Redesigning a minibinder against an MSMEG_0570 family protein

A methionine flanked by two glycines sat in a loop at one edge of this site, with a helix and a strand surface nearby. The target was an MSMEG_0570 family nitrogen starvation response protein from Gammaproteobacteria, possibly a single domain of it, and the binder was a helical protein of 93 residues. Every structure and outcome here reflects a computed prediction of the interface, not a laboratory measurement.

Target sequence: MPEVRFRVRWPDHQQTLCYSPSSTIKDALRLNHPYGVSEFVQRCTAALEHASARVAQKYGMGCGQALAQITVIQSRARPFMDDPDARITVEHFED

Starting binder: SRSELRELYLEVQRRVLEHPEDRRLVEIFFRMMFFEFIYALRQMGQGREEKRAIVEVYKRNFANMYRRLRDGGDEELYRLVEELFEEMEERAQ

Co-folded model of the target and the binder:
């Protein structure tokens, strides 16, 4: 599965470019859907951990970029975790 | 291409895990890892907290190999890799 990048709109209206080593993240994230913060983080984490595990199966060690992306998403989401009305949207997939 | 470079890096990563005694391979691996870190920083390091998160993941991900170098007696290689990790910290400031 080829790598993919995806553009995320955060509750403060900033856009960030995120990375997955596998396009299978497209199965975990709906385009233009307003996710709650906790759900978005959970979906991204699960998909990126799965992608990193597939890399580890083939190459003996997980994907550093996937693991870094998980941590970056968690860090970026932290200020919004206590806001039940905050929404995060995936606006584009780029490959 | 970027995809080809990533695949080459992952192949080198696999080989160094199989041959951790190969000094030249280990040096090549850590230099390539540093470039992969720089790429990750440019793609995902939009703020100071994000940069710190990336640095910590790369340090944790390679901690075992780094510890083996510290304990392994090749002072020159250990110093090279230590300098790369120090530069990673500086870039995340």

In the starting model, the binder's first helix lay against the target's Val55, Tyr59 and loop methionine, Met61. Its second helix met the target's Gln65, and its third followed the target helix from Gly64 to Val72. Each variant was made by mutating the best design so far and was compared with it.

1. Arginine in place of Glu89 left predicted binding essentially unchanged. Neither side chain made steady contact with the target from this spot on the fourth helix, which probably explained why reversing the charge mattered so little. The mutation was not kept.

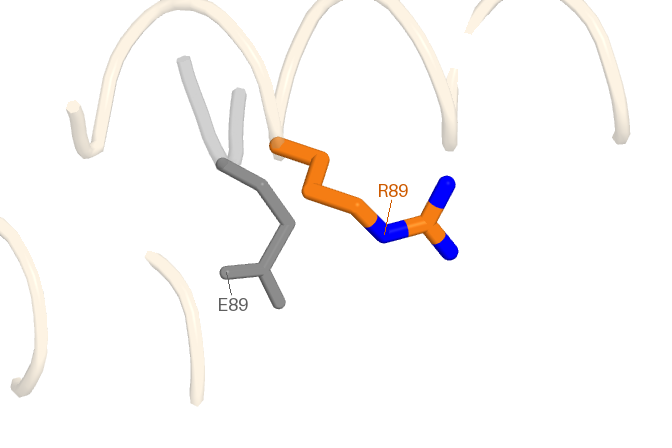
Arginine (orange) in place of Glu89 (gray), with no target residue, otherwise shown in blue, close enough to be drawn. In every panel, a dashed line is a polar contact in that particular model; only those that persist from model to model count as bonds in the text.

2. Glutamine in place of Arg6, aspartate in place of Glu7 and leucine in place of Phe62 together made no real difference to predicted binding. Position 6 gave up a salt bridge to the target's Glu3 and a hydrogen bond to its Tyr19, while position 62 lost touch with the target's Met61. New contacts, including binder Met33 against that methionine, may have compensated. The starting design stayed in place.

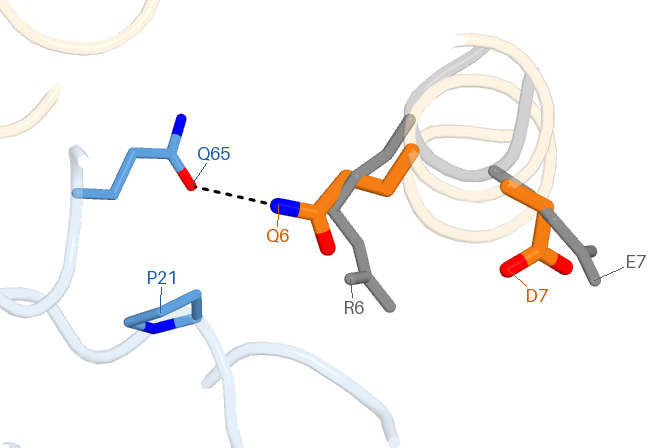
Glutamine and aspartate in place of Arg6 and Glu7 near target Pro21 and Gln65, with the old binder laid onto the new pose.

3. Glutamate in place of Phe62 was expected to hurt, and was discarded. The phenylalanine, on the third helix, had rested against the target's Met61, whereas the variant could not be placed reliably. Since leucine had been tolerated in the previous variant, the likely problem was a charge in a nonpolar setting, more than the missing ring.

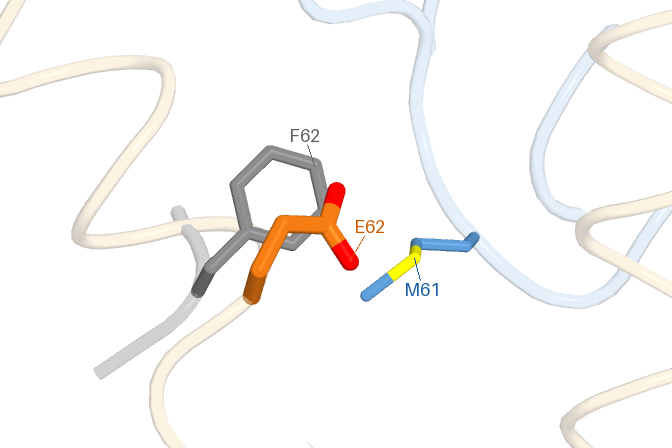
Glutamate in place of Phe62, beside target Met61.

4. With tyrosine in place of Val57, predicted binding was greatly reduced. The valine had fitted against Leu67, Ala68 and Thr71 on the target helix, and no dependable binding arrangement emerged without it. Closely packed helices leave little room, so the ring was probably too large. Valine stayed.

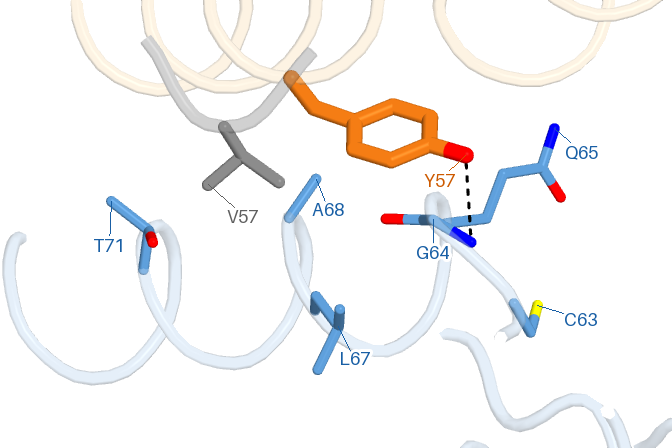
Tyrosine in place of Val57, with target Gly64, Leu67, Ala68 and Thr71.

5. Phenylalanine in place of Leu10, methionine in place of Asn61 and phenylalanine in place of Met65 improved predicted binding. Phe10 kept the leucine's contacts with the target's Val55 and Tyr59 and also reached its Cys63. On the third helix, glancing contacts became firmer: the binder's new Met61 lay on the target's Gly64, and Phe65 on the target's Met61, which binder Phe62 no longer touched steadily. Fuller nonpolar packing around the loop was a plausible cause, though no single mutation could be credited. This became the best design so far.

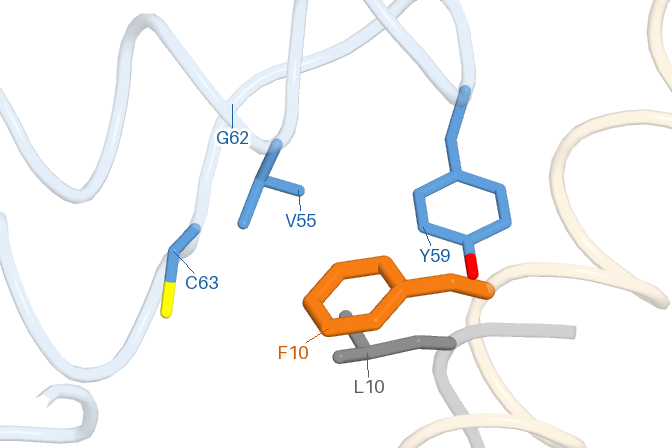
Phenylalanine in place of Leu10, with target Val55, Tyr59, Gly62 and Cys63.

6. Threonine in place of Ile54 reduced predicted binding. The isoleucine had leaned on the target's Val72, but the smaller, more polar threonine found no steady partner. Binder Tyr39 and Met44 also slipped off the target's Tyr19, suggesting that this third-helix position helped seat the wider interface. Isoleucine was retained.

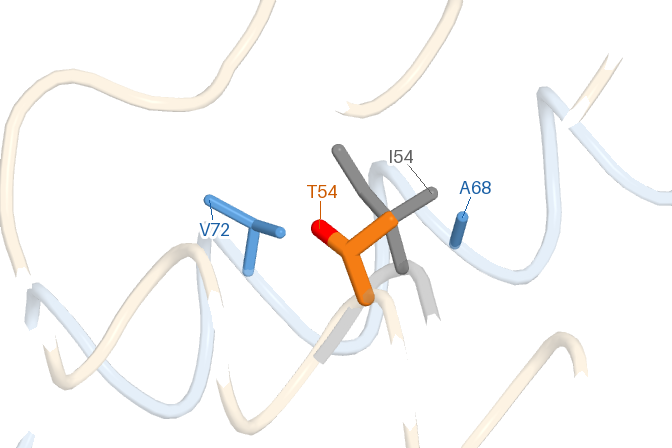
Threonine in place of Ile54, near target Ala68 and Val72.

7. Tyrosine in place of Met44 was expected to hurt. From the second helix, the flexible methionine had spanned the target's strand residue Tyr19 and helix residues Gln65, Ala68 and Gln69. The tyrosine lay only along the strand, on Leu17, Cys18 and Tyr19, while binder Tyr39 and Gln43 lost their packing on Tyr19. A rigid ring apparently could not bridge both surfaces, and it was dropped.

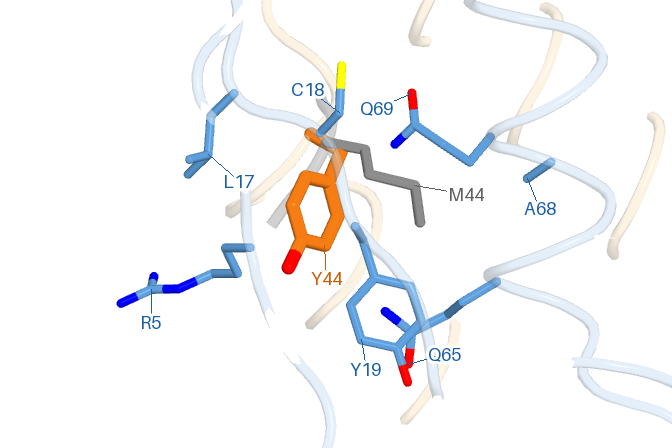
Tyrosine in place of Met44, with target Leu17, Cys18, Tyr19, Gln65, Ala68 and Gln69.

8. Isoleucine in place of both Ala40 and Met44, with phenylalanine in place of Gln46, sharply reduced predicted binding. Ala40 had just grazed the target's Gln65, Met44 had bridged strand and helix, and Gln46 had hydrogen-bonded to the backbone of the target's Leu17. The variant had no trustworthy placement and was set aside. Crowding or loss of the methionine's reach could have been responsible, but the three effects could not be separated.

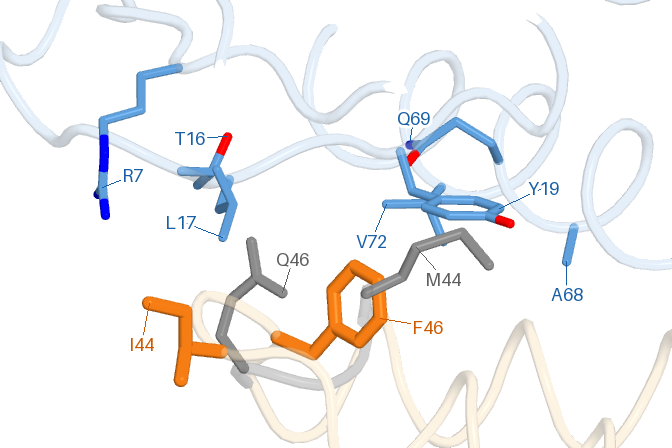
Isoleucine and phenylalanine in place of Met44 and Gln46 near target Leu17, Tyr19 and Ala68, with the variant laid onto the earlier design's pose.

9. Predicted binding was about the same with lysine in place of Glu49. The glutamate, early in the third helix, had hydrogen-bonded to the target's Ser75, which the lysine only brushed. A bond at the rim competes with water and may have been worth little. The mutation was not carried forward.

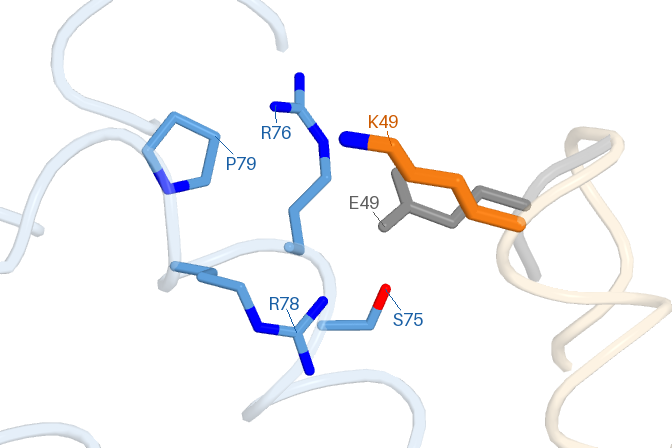
Lysine in place of Glu49, near target Ser75, Arg76, Arg78 and Pro79.

10. Tyrosine in place of Glu36 lowered predicted binding. This second-helix glutamate had hydrogen-bonded to the target's Gln65 through both its side chain and its backbone, whereas the tyrosine hardly met it. Binder Arg6 and Tyr39 also lost their hold on the target's Tyr19. The carboxylate seemed a better partner for the glutamine's amide, and it stayed.

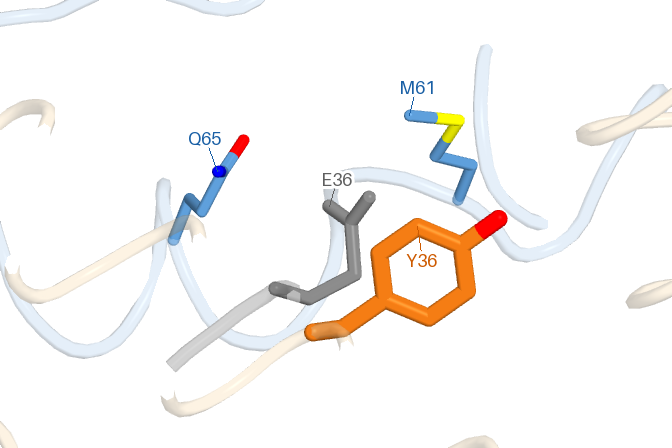
Tyrosine in place of Glu36, with target Met61 and Gln65.

11. Isoleucine in place of Phe10 was expected neither to help nor to hurt. It still covered the target's Val55 and Tyr59, though it fell short of Cys63. That extra contact therefore seemed dispensable, and a nonpolar side chain sufficed without being aromatic. Phe10 remained.

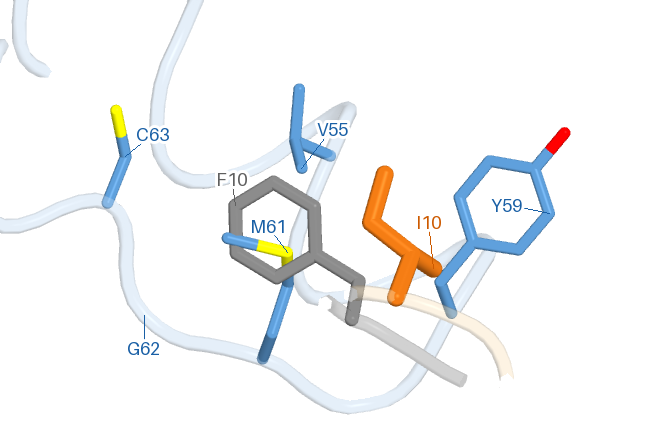
Isoleucine in place of Phe10, with target Val55, Tyr59 and Cys63.

12. Glutamate in place of Gln46 had little effect on predicted binding. This loop residue lost its hydrogen bond to the backbone of the target's Leu17 and only skimmed Thr16 and Leu17, so the bond apparently contributed little. Glutamine was kept.

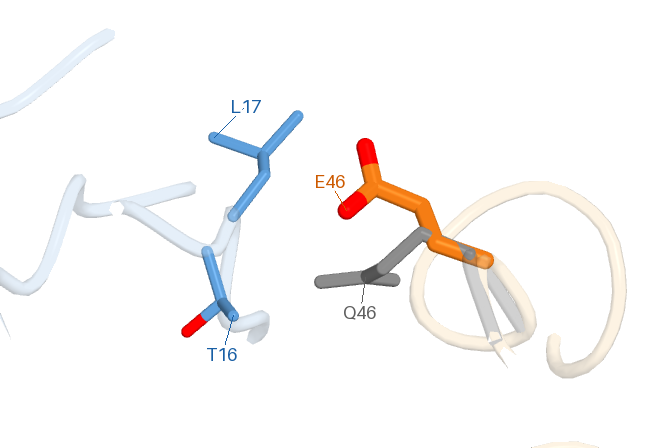
Glutamate in place of Gln46, beside target Thr16 and Leu17.

13. Histidine in place of Arg2, glycine in place of Gln43 and tryptophan in place of Val57 were expected to hurt badly. Arg2 had only a faint contact with the target's Glu3, but Gln43 had hydrogen-bonded to its Arg5 and rested on its Tyr19. No convincing complex was obtained, and the variant was abandoned. Tryptophan probably crowded the target helix, as tyrosine seemed to in variant 4, although glycine also removed useful contacts and tends to destabilize helices.

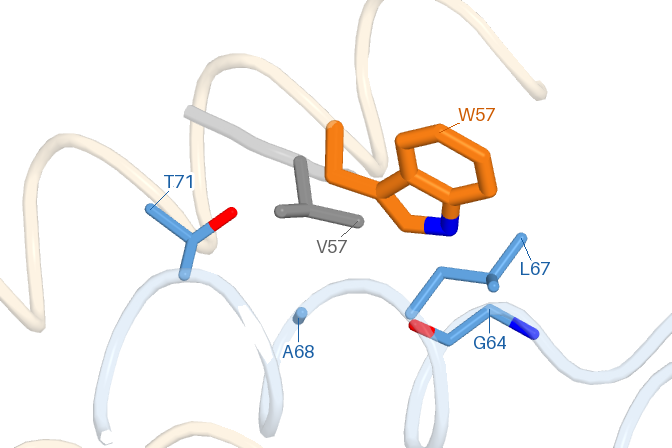
Tryptophan in place of Val57, with target Gly64, Leu67, Ala68 and Thr71.

14. Glutamine in place of Arg6, this time alone, was expected to help. The arginine had made a salt bridge to the target's Glu3 and hydrogen bonds to its Tyr19 and Gln65, while the glutamine merely brushed Tyr19 and Pro21. Those losses did not explain the gain, but the shorter side chain may have let other residues settle. Binder Arg2 now packed against the target's Glu3, Gln13 bonded to the backbone of its Tyr59, and Tyr58 bonded to its Gln65 side chain. Different companion residues may have masked any benefit in variant 2. This became the best design so far.

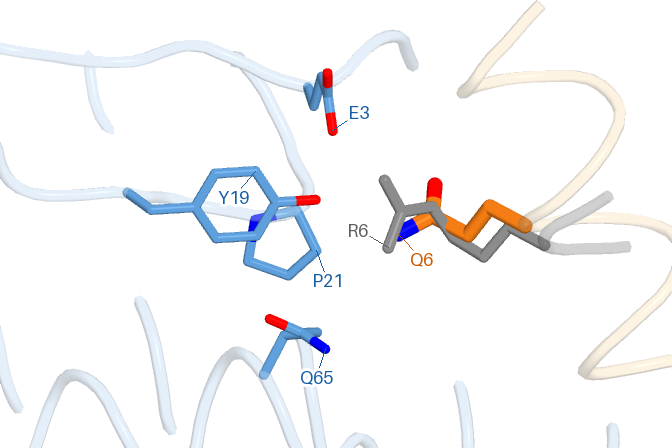
Glutamine in place of Arg6, with target Glu3, Tyr19, Pro21 and Gln65.

15. Serine in place of Gln13, glutamine in place of Glu36 and methionine in place of Tyr39 caused a large drop in predicted binding. The short serine still touched the target's Met61 but lost the hydrogen bonds to the backbone of Tyr59 and Met61. Gln36 lost the bonds to the target's Gln65, and Met39 gave up the tyrosine's bond to its Glu3 and packing on its Tyr19. Removing polar anchors across the site probably added up, with each one's share unknown. None of these mutations was kept.

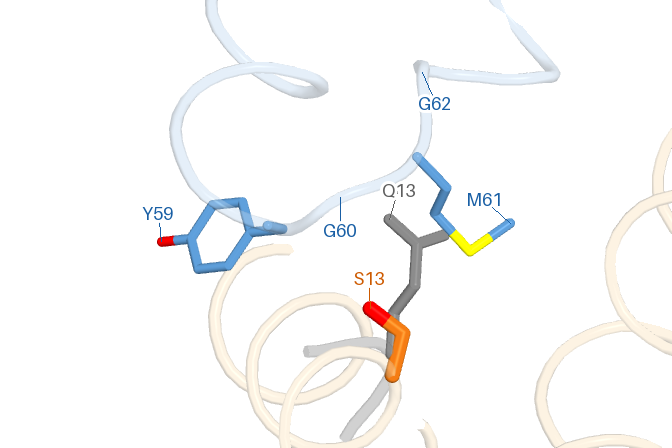
Serine in place of Gln13, beside target Tyr59, Gly60, Met61 and Gly62.

16. Predicted binding was reduced by methionine in place of Gln43. The methionine lay against the target's Arg5 and Tyr19 but lacked the amide that had hydrogen-bonded to the arginine. Binder Gln13 and Tyr58 also lost the bonds gained in variant 14. Packing alone seemed a poor substitute beside a charged partner, so glutamine stayed.

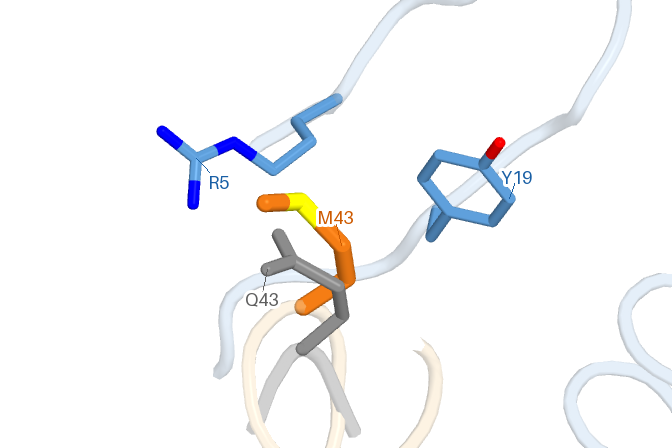
Methionine in place of Gln43, with target Arg5 and Tyr19.

17. Leucine in place of Ala53 improved predicted binding and was carried forward. Both side chains met the target's Thr71 from the third helix, so no new partner explained the gain; the leucine may simply have covered more surface. It prevailed even though binder Arg2 lost a salt bridge to the target's Glu3 and Ile54 drew away from its Val72.

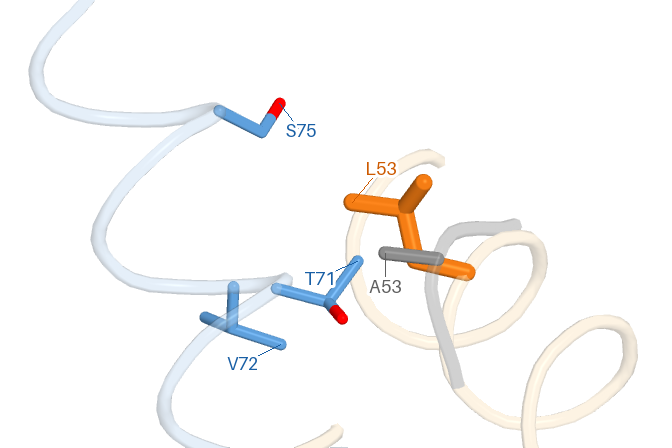
Leucine in place of Ala53, with target Thr71, Val72 and Ser75.

This last variant was the best overall, with a confidently modelled interface and far better predicted binding than the start. It carried Gln6, Phe10, Leu53, Met61 and Phe65.

Final binder: SRSELQELYFEVQRRVLEHPEDRRLVEIFFRMMFFEFIYALRQMGQGREEKRLIVEVYKRMFANFYRRLRDGGDEELYRLVEELFEEMEERAQ

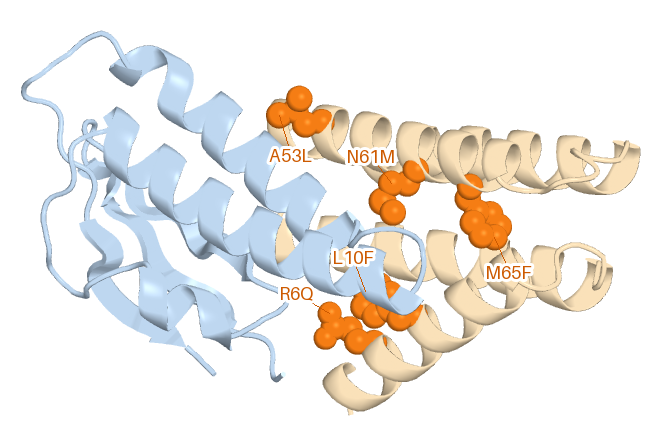
The final complex, with the target pale blue, the binder pale orange and side chains that differ from the start as orange spheres.

The predictions favored nonpolar cover around the target's Met61 loop and along its helix. At binder position 10, phenylalanine or isoleucine served against the target's Val55 and Tyr59, while binder Met61 and Phe65 were supported only as part of a group. Facing the target helix, the preferred set was leucine at 53, isoleucine at 54 and compact valine at 57, with flexible Met44 reaching across to the strand.

They also favored particular polar partners: binder Glu36 for the target's Gln65 and Gln43 for its Arg5. Binder Gln13 at the loop backbone and Tyr39 at the target's Tyr19 looked worth preserving, though neither was tested alone. In the improved design, glutamine outperformed arginine at position 6, and positions 46, 49 and 89 tolerated a change of charge. The predictions argued against aromatic rings at binder positions 36, 44 and 57, a negative charge at 62, a small polar residue at 54, and trading the hydrogen bond at 43 for packing alone.